The target is a carrier domain-containing protein from Paenibacillus, and the sequence used may be just one domain of it. Its binding site is a mainly helical surface, with adjoining loops, that mixes exposed hydrophobic side chains with many acidic ones. The binder is a nanobody, numbered sequentially rather than by an antibody scheme. All structures and binding effects here are computed, and none is measured.

Target sequence: MDESAVKETVIRSLEDVLEKKIPSIEECNLINEGLDSFKLLNLLVLLEEELNFEFEDHDLAPENFTTLAAFMNMLSKYNVDTS

Starting nanobody: QVQLVESGGGLVQPGGSLRLSCAASGSSFRRYIAGWYRQAPGKQRELVAHITSRGFAVYADSVKGRFTISRDNAKNTVYLQMNSLKPEDTAVYYCNEGRIIRSEYGGGVSYAFLSWGQGTQVTVSS

Backbone model:
Amino acid sequence: MDESAVKETVIRSLEDVLEKKIPSIEECNLINEGLDSFKLLNLLVLLEEELNFEFEDHDLAPENFTTLAAFMNMLSKYNVDTS
Amino acid sequence: QVQLVESGGGLVQPGGSLRLSCAASGSSFRRYIAGWYRQAPGKQRELVAHITSRGFAVYADSVKGRFTISRDNAKNTVYLQMNSLKPEDTAVYYCNEGRIIRSEYGGGVSYAFLSWGQGTQVTVSS
Repeated sequence: MDESAVKETVIRSLEDVLEKKIPSIEECNLINEGLDSFKLLNLLVLLEEELNFEFEDHDLAPENFTTLAAFMNMLSKYNVDTS
Repeated sequence: QVQLVESGGGLVQPGGSLRLSCAASGSSFRRYIAGWYRQAPGKQRELVAHITSRGFAVYADSVKGRFTISRDNAKNTVYLQMNSLKPEDTAVYYCNEGRIIRSEYGGGVSYAFLSWGQGTQVTVSS
């Protein structure tokens, strides 16, 4: 799975967890779009299952989930597109 | 099939502490969400806390700062440390395992409950 496919999966998962399409997803503040701690838990579990990896505790800092770019940057450490 | 058994409930005075345990057989905690729920007499069962396999925890507002969910994956056991207990915490406490599933026909996700324990009574009274 390449980086573009991973990004598409992350976007779909964010919109599923938030239950809405987000046209501004490349630029928005995800917290302002409704990504609270409960929805974040759902997102993390969903992605671990679909991308077959496990988040490490130190990557679960809130700043990694404020924007799509920050989230994708954090994910790049896990080499998830080699599955 | 996962079987869940709660223990650690009891009678405690206001301000006291209890630690609940939820032992699982069948070893499914790895990728499932573990949780604690409670049901007081005459009320609906409510979420207390969820925890992922990596230890990411979320809490109902009513228990934040007083309760801590944790897990020991080697023992297949989930814990709820309850401090500063209040009479309104009186309830039967249930542990569960569930997972997040995608809806095929409307978008979104839902929490699917896979297993429930039998419950353990916590009574907070002077």

Initially, binder I33, L47, T52, F56, V58 and I100 cover a largely hydrophobic target patch including F38, L41, V45 and L46. Around it, binder R30, R99 and R102 form salt bridges to target acids. This design is the first incumbent, the best so far, on which each candidate is built and against which it is compared.

The first candidate, R99K with G108Y, is predicted to bind worse. Binder R99 pairs with target E49, while G108 only grazes target D16 and E19. Lysine keeps the charge but lacks arginine's broad hydrogen-bonding group, and tyrosine adds considerable bulk. Either could matter, but no reliable binding pose emerges to distinguish them.

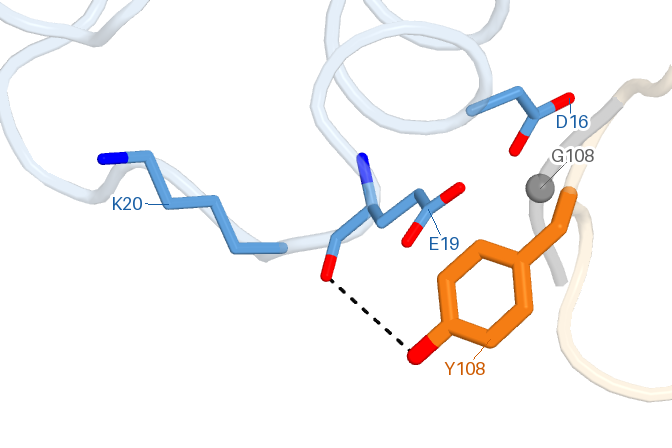
G108Y beside target D16, E19 and K20, with the old side chain in gray, the new in orange and target residues in blue. In every panel, a dashed line is a polar contact in that particular model; the text follows the consensus of the predictions, so the two can differ.

Combining I100V, R102H and G107I is predicted to be beneficial. Binder V100 keeps isoleucine's contacts with target N42, V45 and L46. R102 bridged target D16 and E50 but sat near the positive R12; histidine hydrogen-bonds to both acids and packs against R12, plausibly easing repulsion. Where glycine hardly reached the target, I107 lies against E15, D16, E19, K20 and K21. Binder G108 and Y111 gain hydrogen bonds to target D16 and N42 respectively, while F56 trades target L40, L41 and L44 for D57. All three mutations enter the incumbent.

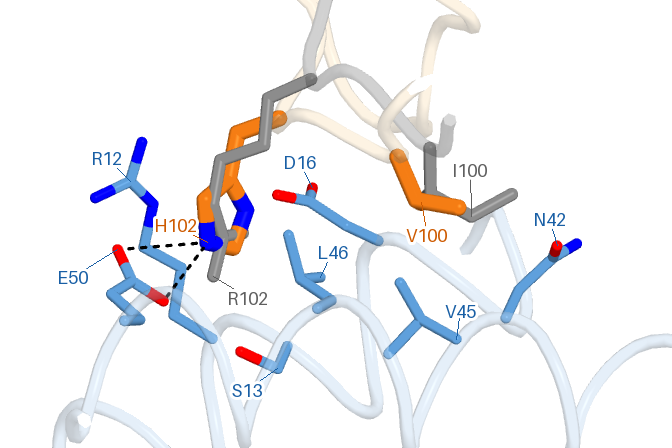
R102H and I100V among target R12, S13, D16, N42, V45, L46 and E50.

F56Y together with Y111M is computed to be strongly unfavorable. Binder F56 rests on target D57 and L60, whereas tyrosine merely brushes L41, perhaps because its hydroxyl fits poorly there. Methionine cannot reproduce Y111's hydrogen bond to target N42 and scarcely contacts it.

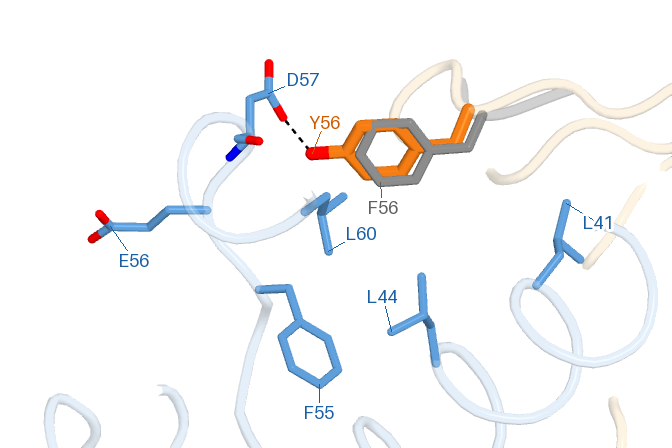
F56Y with target L41, L44, F55, E56, D57 and L60.

For T52A and H102D, the prediction is much worse binding, with no dependable pose. Alanine offers less surface than binder T52 to target L41 and V45. Aspartate would put a negative charge where H102 hydrogen-bonds to target D16 and E50, making repulsion a reasonable suspect.

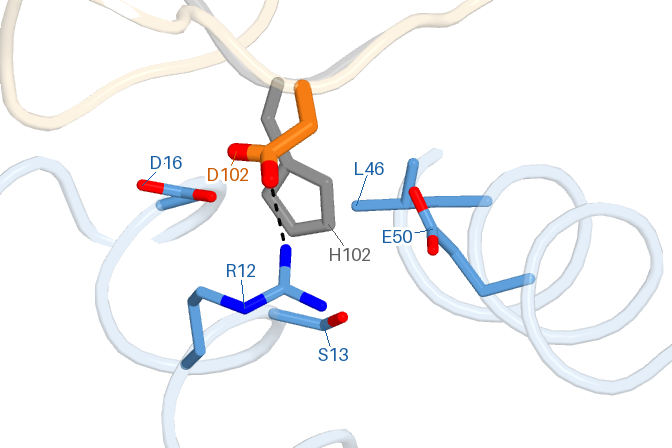
H102D near target R12, S13, D16, L46 and E50.

The trio I33L, T52E and Y111F is predicted to be very harmful, and its placement is uncertain. Leucine changes the branching of binder I33, which fits against target L41, N42 and V45. Glutamate brings charge to T52's hydrophobic neighbors, and phenylalanine removes the hydroxyl available to target N42. Their separate effects are unresolved.

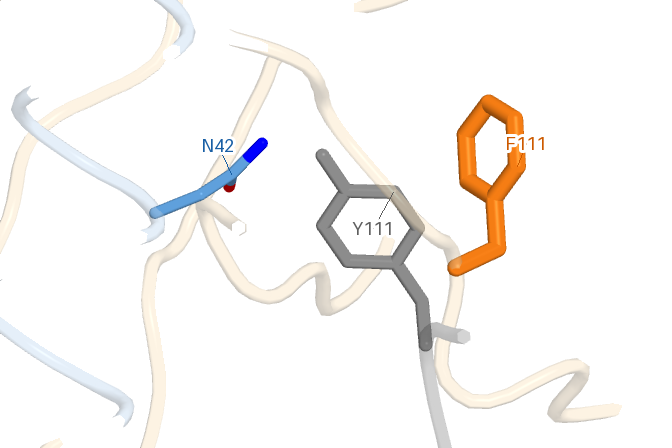
Y111F and target N42, overlaid on the incumbent's pose.

A candidate carrying R31K, I33P and H102R is predicted to bind far worse and yields no trustworthy complex. Binder R31 bridges target E49 and hydrogen-bonds to N52, which the shorter lysine may not manage. Proline could distort the backbone facing target L41 and V45, and arginine could revive the clash of charges with target R12.

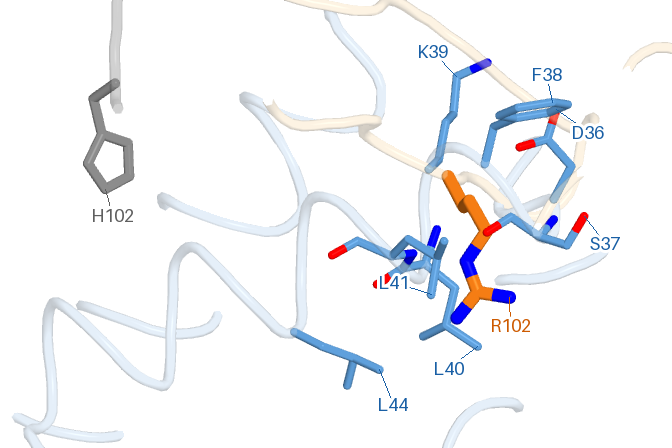
H102R overlaid on the incumbent's pose, with target D36, S37, F38, K39, L40, L41 and L44.

Pairing V58Y with I101Y is computed to be highly unfavorable. Binder V58 nestles against target S37, F38 and L41, while I101 just reaches L46. Two large rings might crowd these positions, although the pose is too uncertain to show it.

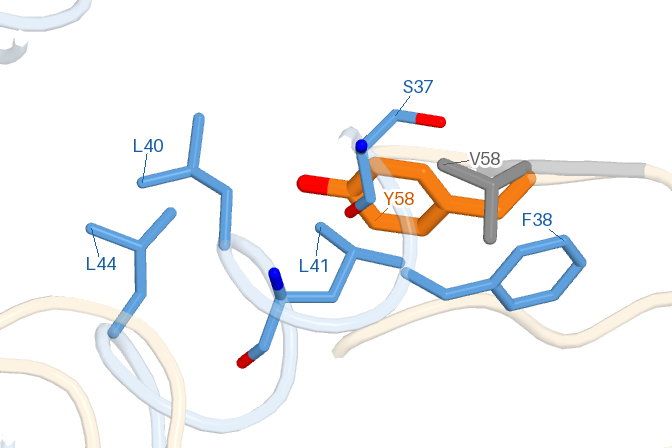
V58Y by target S37, F38, L40, L41 and L44, overlaid on the incumbent's pose.

R31D plus V109Y is predicted to be neutral. Aspartate gives up binder R31's contacts with target E48, E49 and N52. Tyrosine keeps V109's contact with target V17, exchanges D16 for E19 and adds a hydrogen bond to N42. Binder F56 also returns to target L41 and L44. Gains may offset losses, and the incumbent stays.

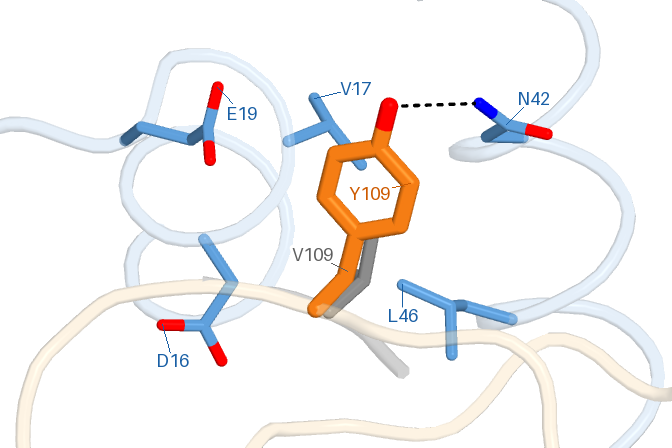
V109Y with target D16, V17, E19, N42 and L46.

With V58F, H102V and I107K, predicted binding is much worse and no pose is well defined. Phenylalanine enlarges the small binder residue against target F38 and L41, and valine cannot hydrogen-bond to D16 or E50. Lysine at 107 would meet target K20 and K21 as well as acids, so its charge has no clear advantage.

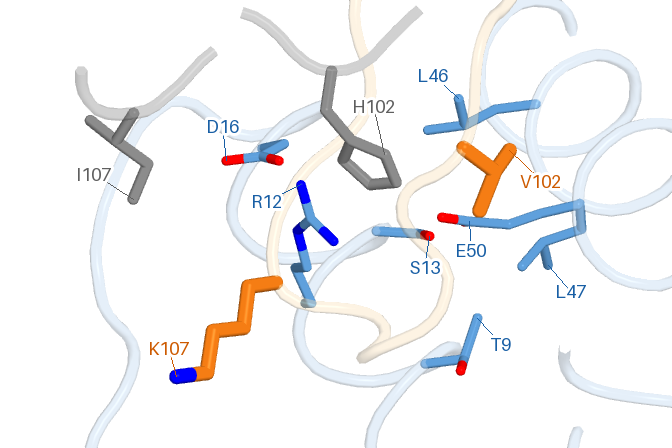
H102V and I107K overlaid on the incumbent's pose, with target T9, R12, S13, D16, L46, L47 and E50.

T52G and G108I are jointly predicted to be very deleterious, leaving the binder without a convincing placement. Glycine removes the side chain that meets target L41 and V45. Binder G108 hydrogen-bonds through its backbone to target D16, a close approach that a branched residue might obstruct.

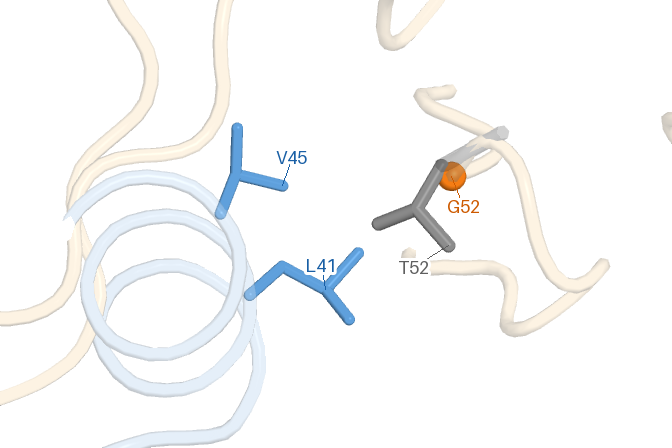
T52G beside target L41 and V45, overlaid on the incumbent's pose.

Introducing I101V and V109M is predicted to be helpful. Binder position 101 remains at the fringe of target L46. M109 preserves valine's packing against target D16 and V17, extends to N42 and makes a backbone-to-backbone hydrogen bond with D16. Binder F56 loses target D57 and I107 loses E15. Methionine's flexible reach is the likelier explanation, though it is not tested alone. Both mutations are carried forward.

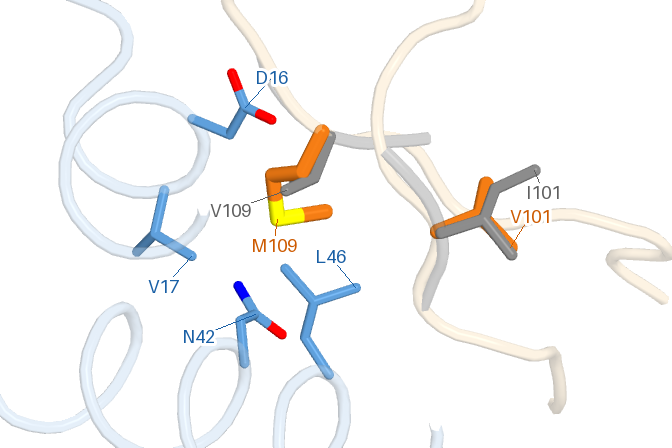
V109M and I101V with target D16, V17, N42 and L46.

I51R with R54I is computed to be markedly unfavorable, without a credible pose. Binder R54 bridges target E54 and hydrogen-bonds to the backbone of F55; an isoleucine side chain can do neither. Binder I51 hardly meets target L41, so arginine there might instead disturb the nanobody's own packing.

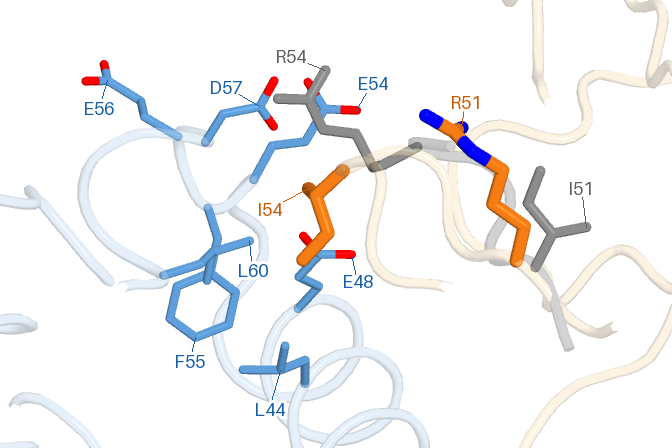
R54I and I51R with target L44, E48, E54, F55, E56, D57 and L60.

The set R54Y, V58L and G108R is predicted to bind far worse, and its pose is unresolved. Tyrosine forfeits the charge pairing with target E54. Leucine adds volume against target S37, F38 and L41, and arginine may crowd the binder backbone's approach to D16 despite its complementary charge.

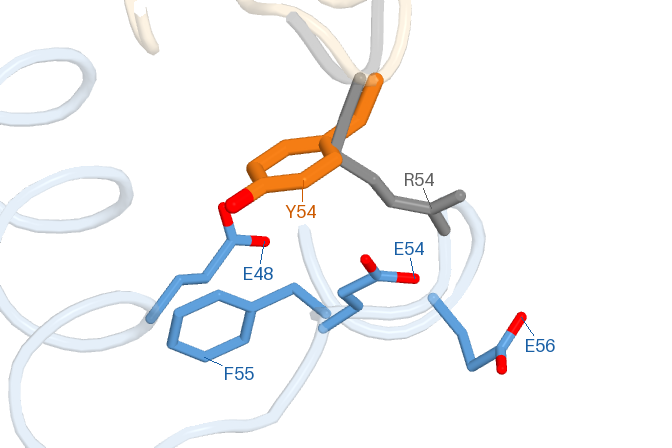
R54Y near target E48, E54, F55 and E56, overlaid on the incumbent's pose.

R31Y alongside V100I is predicted to be deleterious. Tyrosine still lies on target E48 and E49, but loses the E49 salt bridge and the hydrogen bonds to N52 and the F53 backbone. Isoleucine contacts the same residues as binder V100. Binder R54 also loses its bridge to target E54, and Y111 leaves N42. These polar losses could explain the decline, though the earlier R31D candidate suggests R31 is not indispensable.

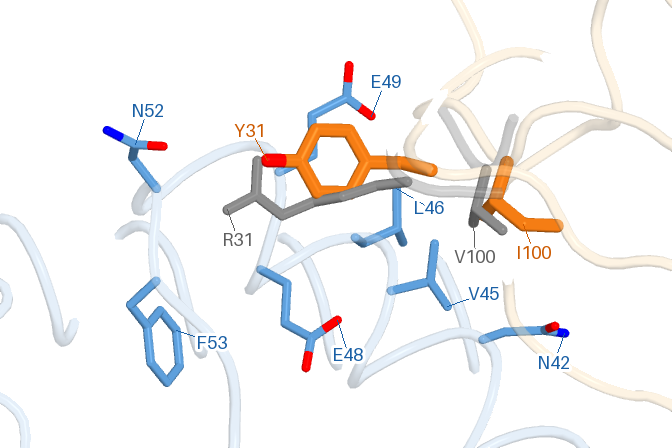
R31Y and V100I with target N42, V45, L46, E48, E49, N52 and F53.

Together, Y32H, H102R and I107P are predicted to be severely harmful. Binder position 32 loses its faint touch on target V45. R102 regains salt bridges to target D16 and E50 but again sits near R12, and proline still covers E19, K20 and K21. Farther away, binder R30 loses its bridge to target E54, and R31 its packing on E48 and E49. Repulsion or altered loop shapes may outweigh the restored bridges.

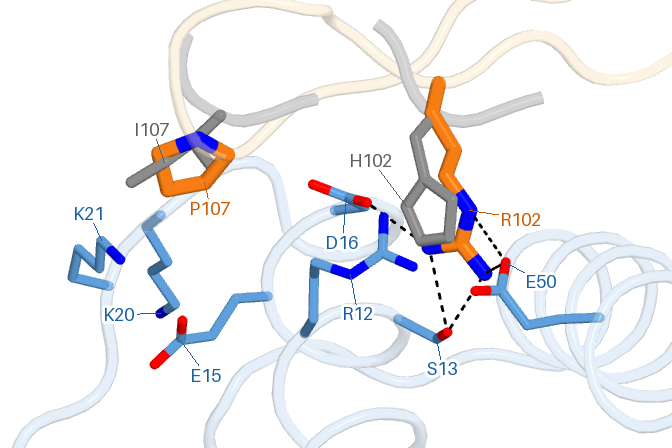
H102R and I107P with target R12, S13, E15, D16, K20, K21 and E50.

The reversions V100I and I107G are predicted to make binding much worse, with no reliable pose. Glycine removes binder I107's packing on target E19, K20 and K21 and may loosen the loop. Isoleucine has already fitted against target N42, V45 and L46 in other designs, which points tentatively to position 107.

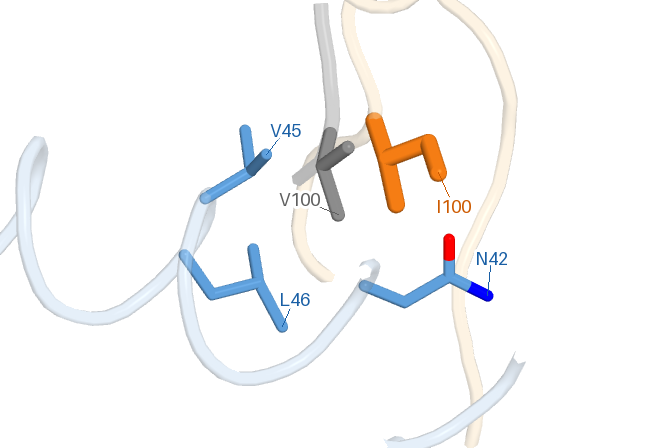
V100I against target N42, V45 and L46.

Y59Q combined with Y111F is computed to be favorable. Binder position 59 only skims target F38 before and after, while neighboring A60 gains packing on it. F111 loses tyrosine's hydrogen bond to target N42 and most of that contact. The contacts do not fully explain the improvement, but both mutations join the incumbent.

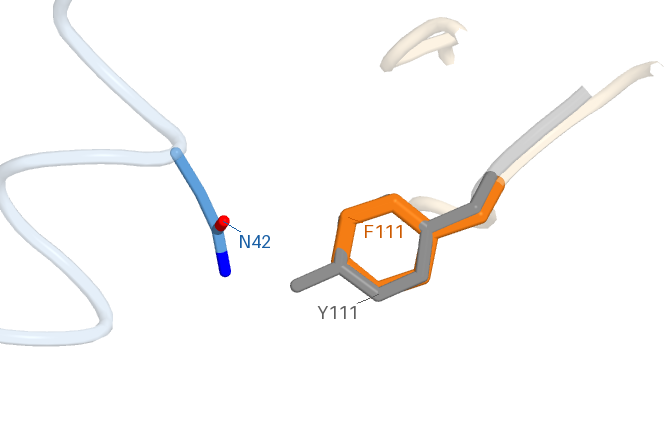
Y111F next to target N42.

This incumbent is the best design overall, carrying Y59Q, I100V, I101V, R102H, G107I, V109M and Y111F. It has a confidently modelled interface and is predicted to bind far better than the start.

Final nanobody: QVQLVESGGGLVQPGGSLRLSCAASGSSFRRYIAGWYRQAPGKQRELVAHITSRGFAVQADSVKGRFTISRDNAKNTVYLQMNSLKPEDTAVYYCNEGRVVHSEYGIGMSFAFLSWGQGTQVTVSS

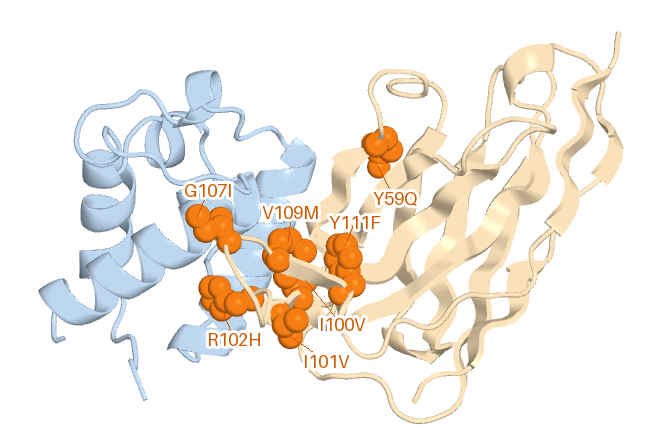
The whole final complex, with the target in pale blue, the binder in pale orange and side chains differing from the start as orange spheres.

The predictions favor compact, uncharged side chains over target F38, L41, V45 and L46: binder I33, T52, V58 and V100, supported by L47, H50 and A60, with F56 reaching target L60. They favor keeping binder R30, R54 and R99 against target E48, E49 and E54, while R31 appears more negotiable. On the other flank, the preferred arrangement is binder H102 between target R12, D16 and E50, I107 along the E19 to K21 loop, and G108 and M109 bringing their backbones to D16. The hydrogen bond from binder position 111 to target N42 appears dispensable.

Because mutations always come in groups, the cautions apply to combinations rather than proven single effects. The predictions disfavor candidates that enlarge binder V58 or G108, shrink or charge T52, replace I33 or R54, strip the side chain from I107, or swap H102 for a charged or purely hydrophobic residue.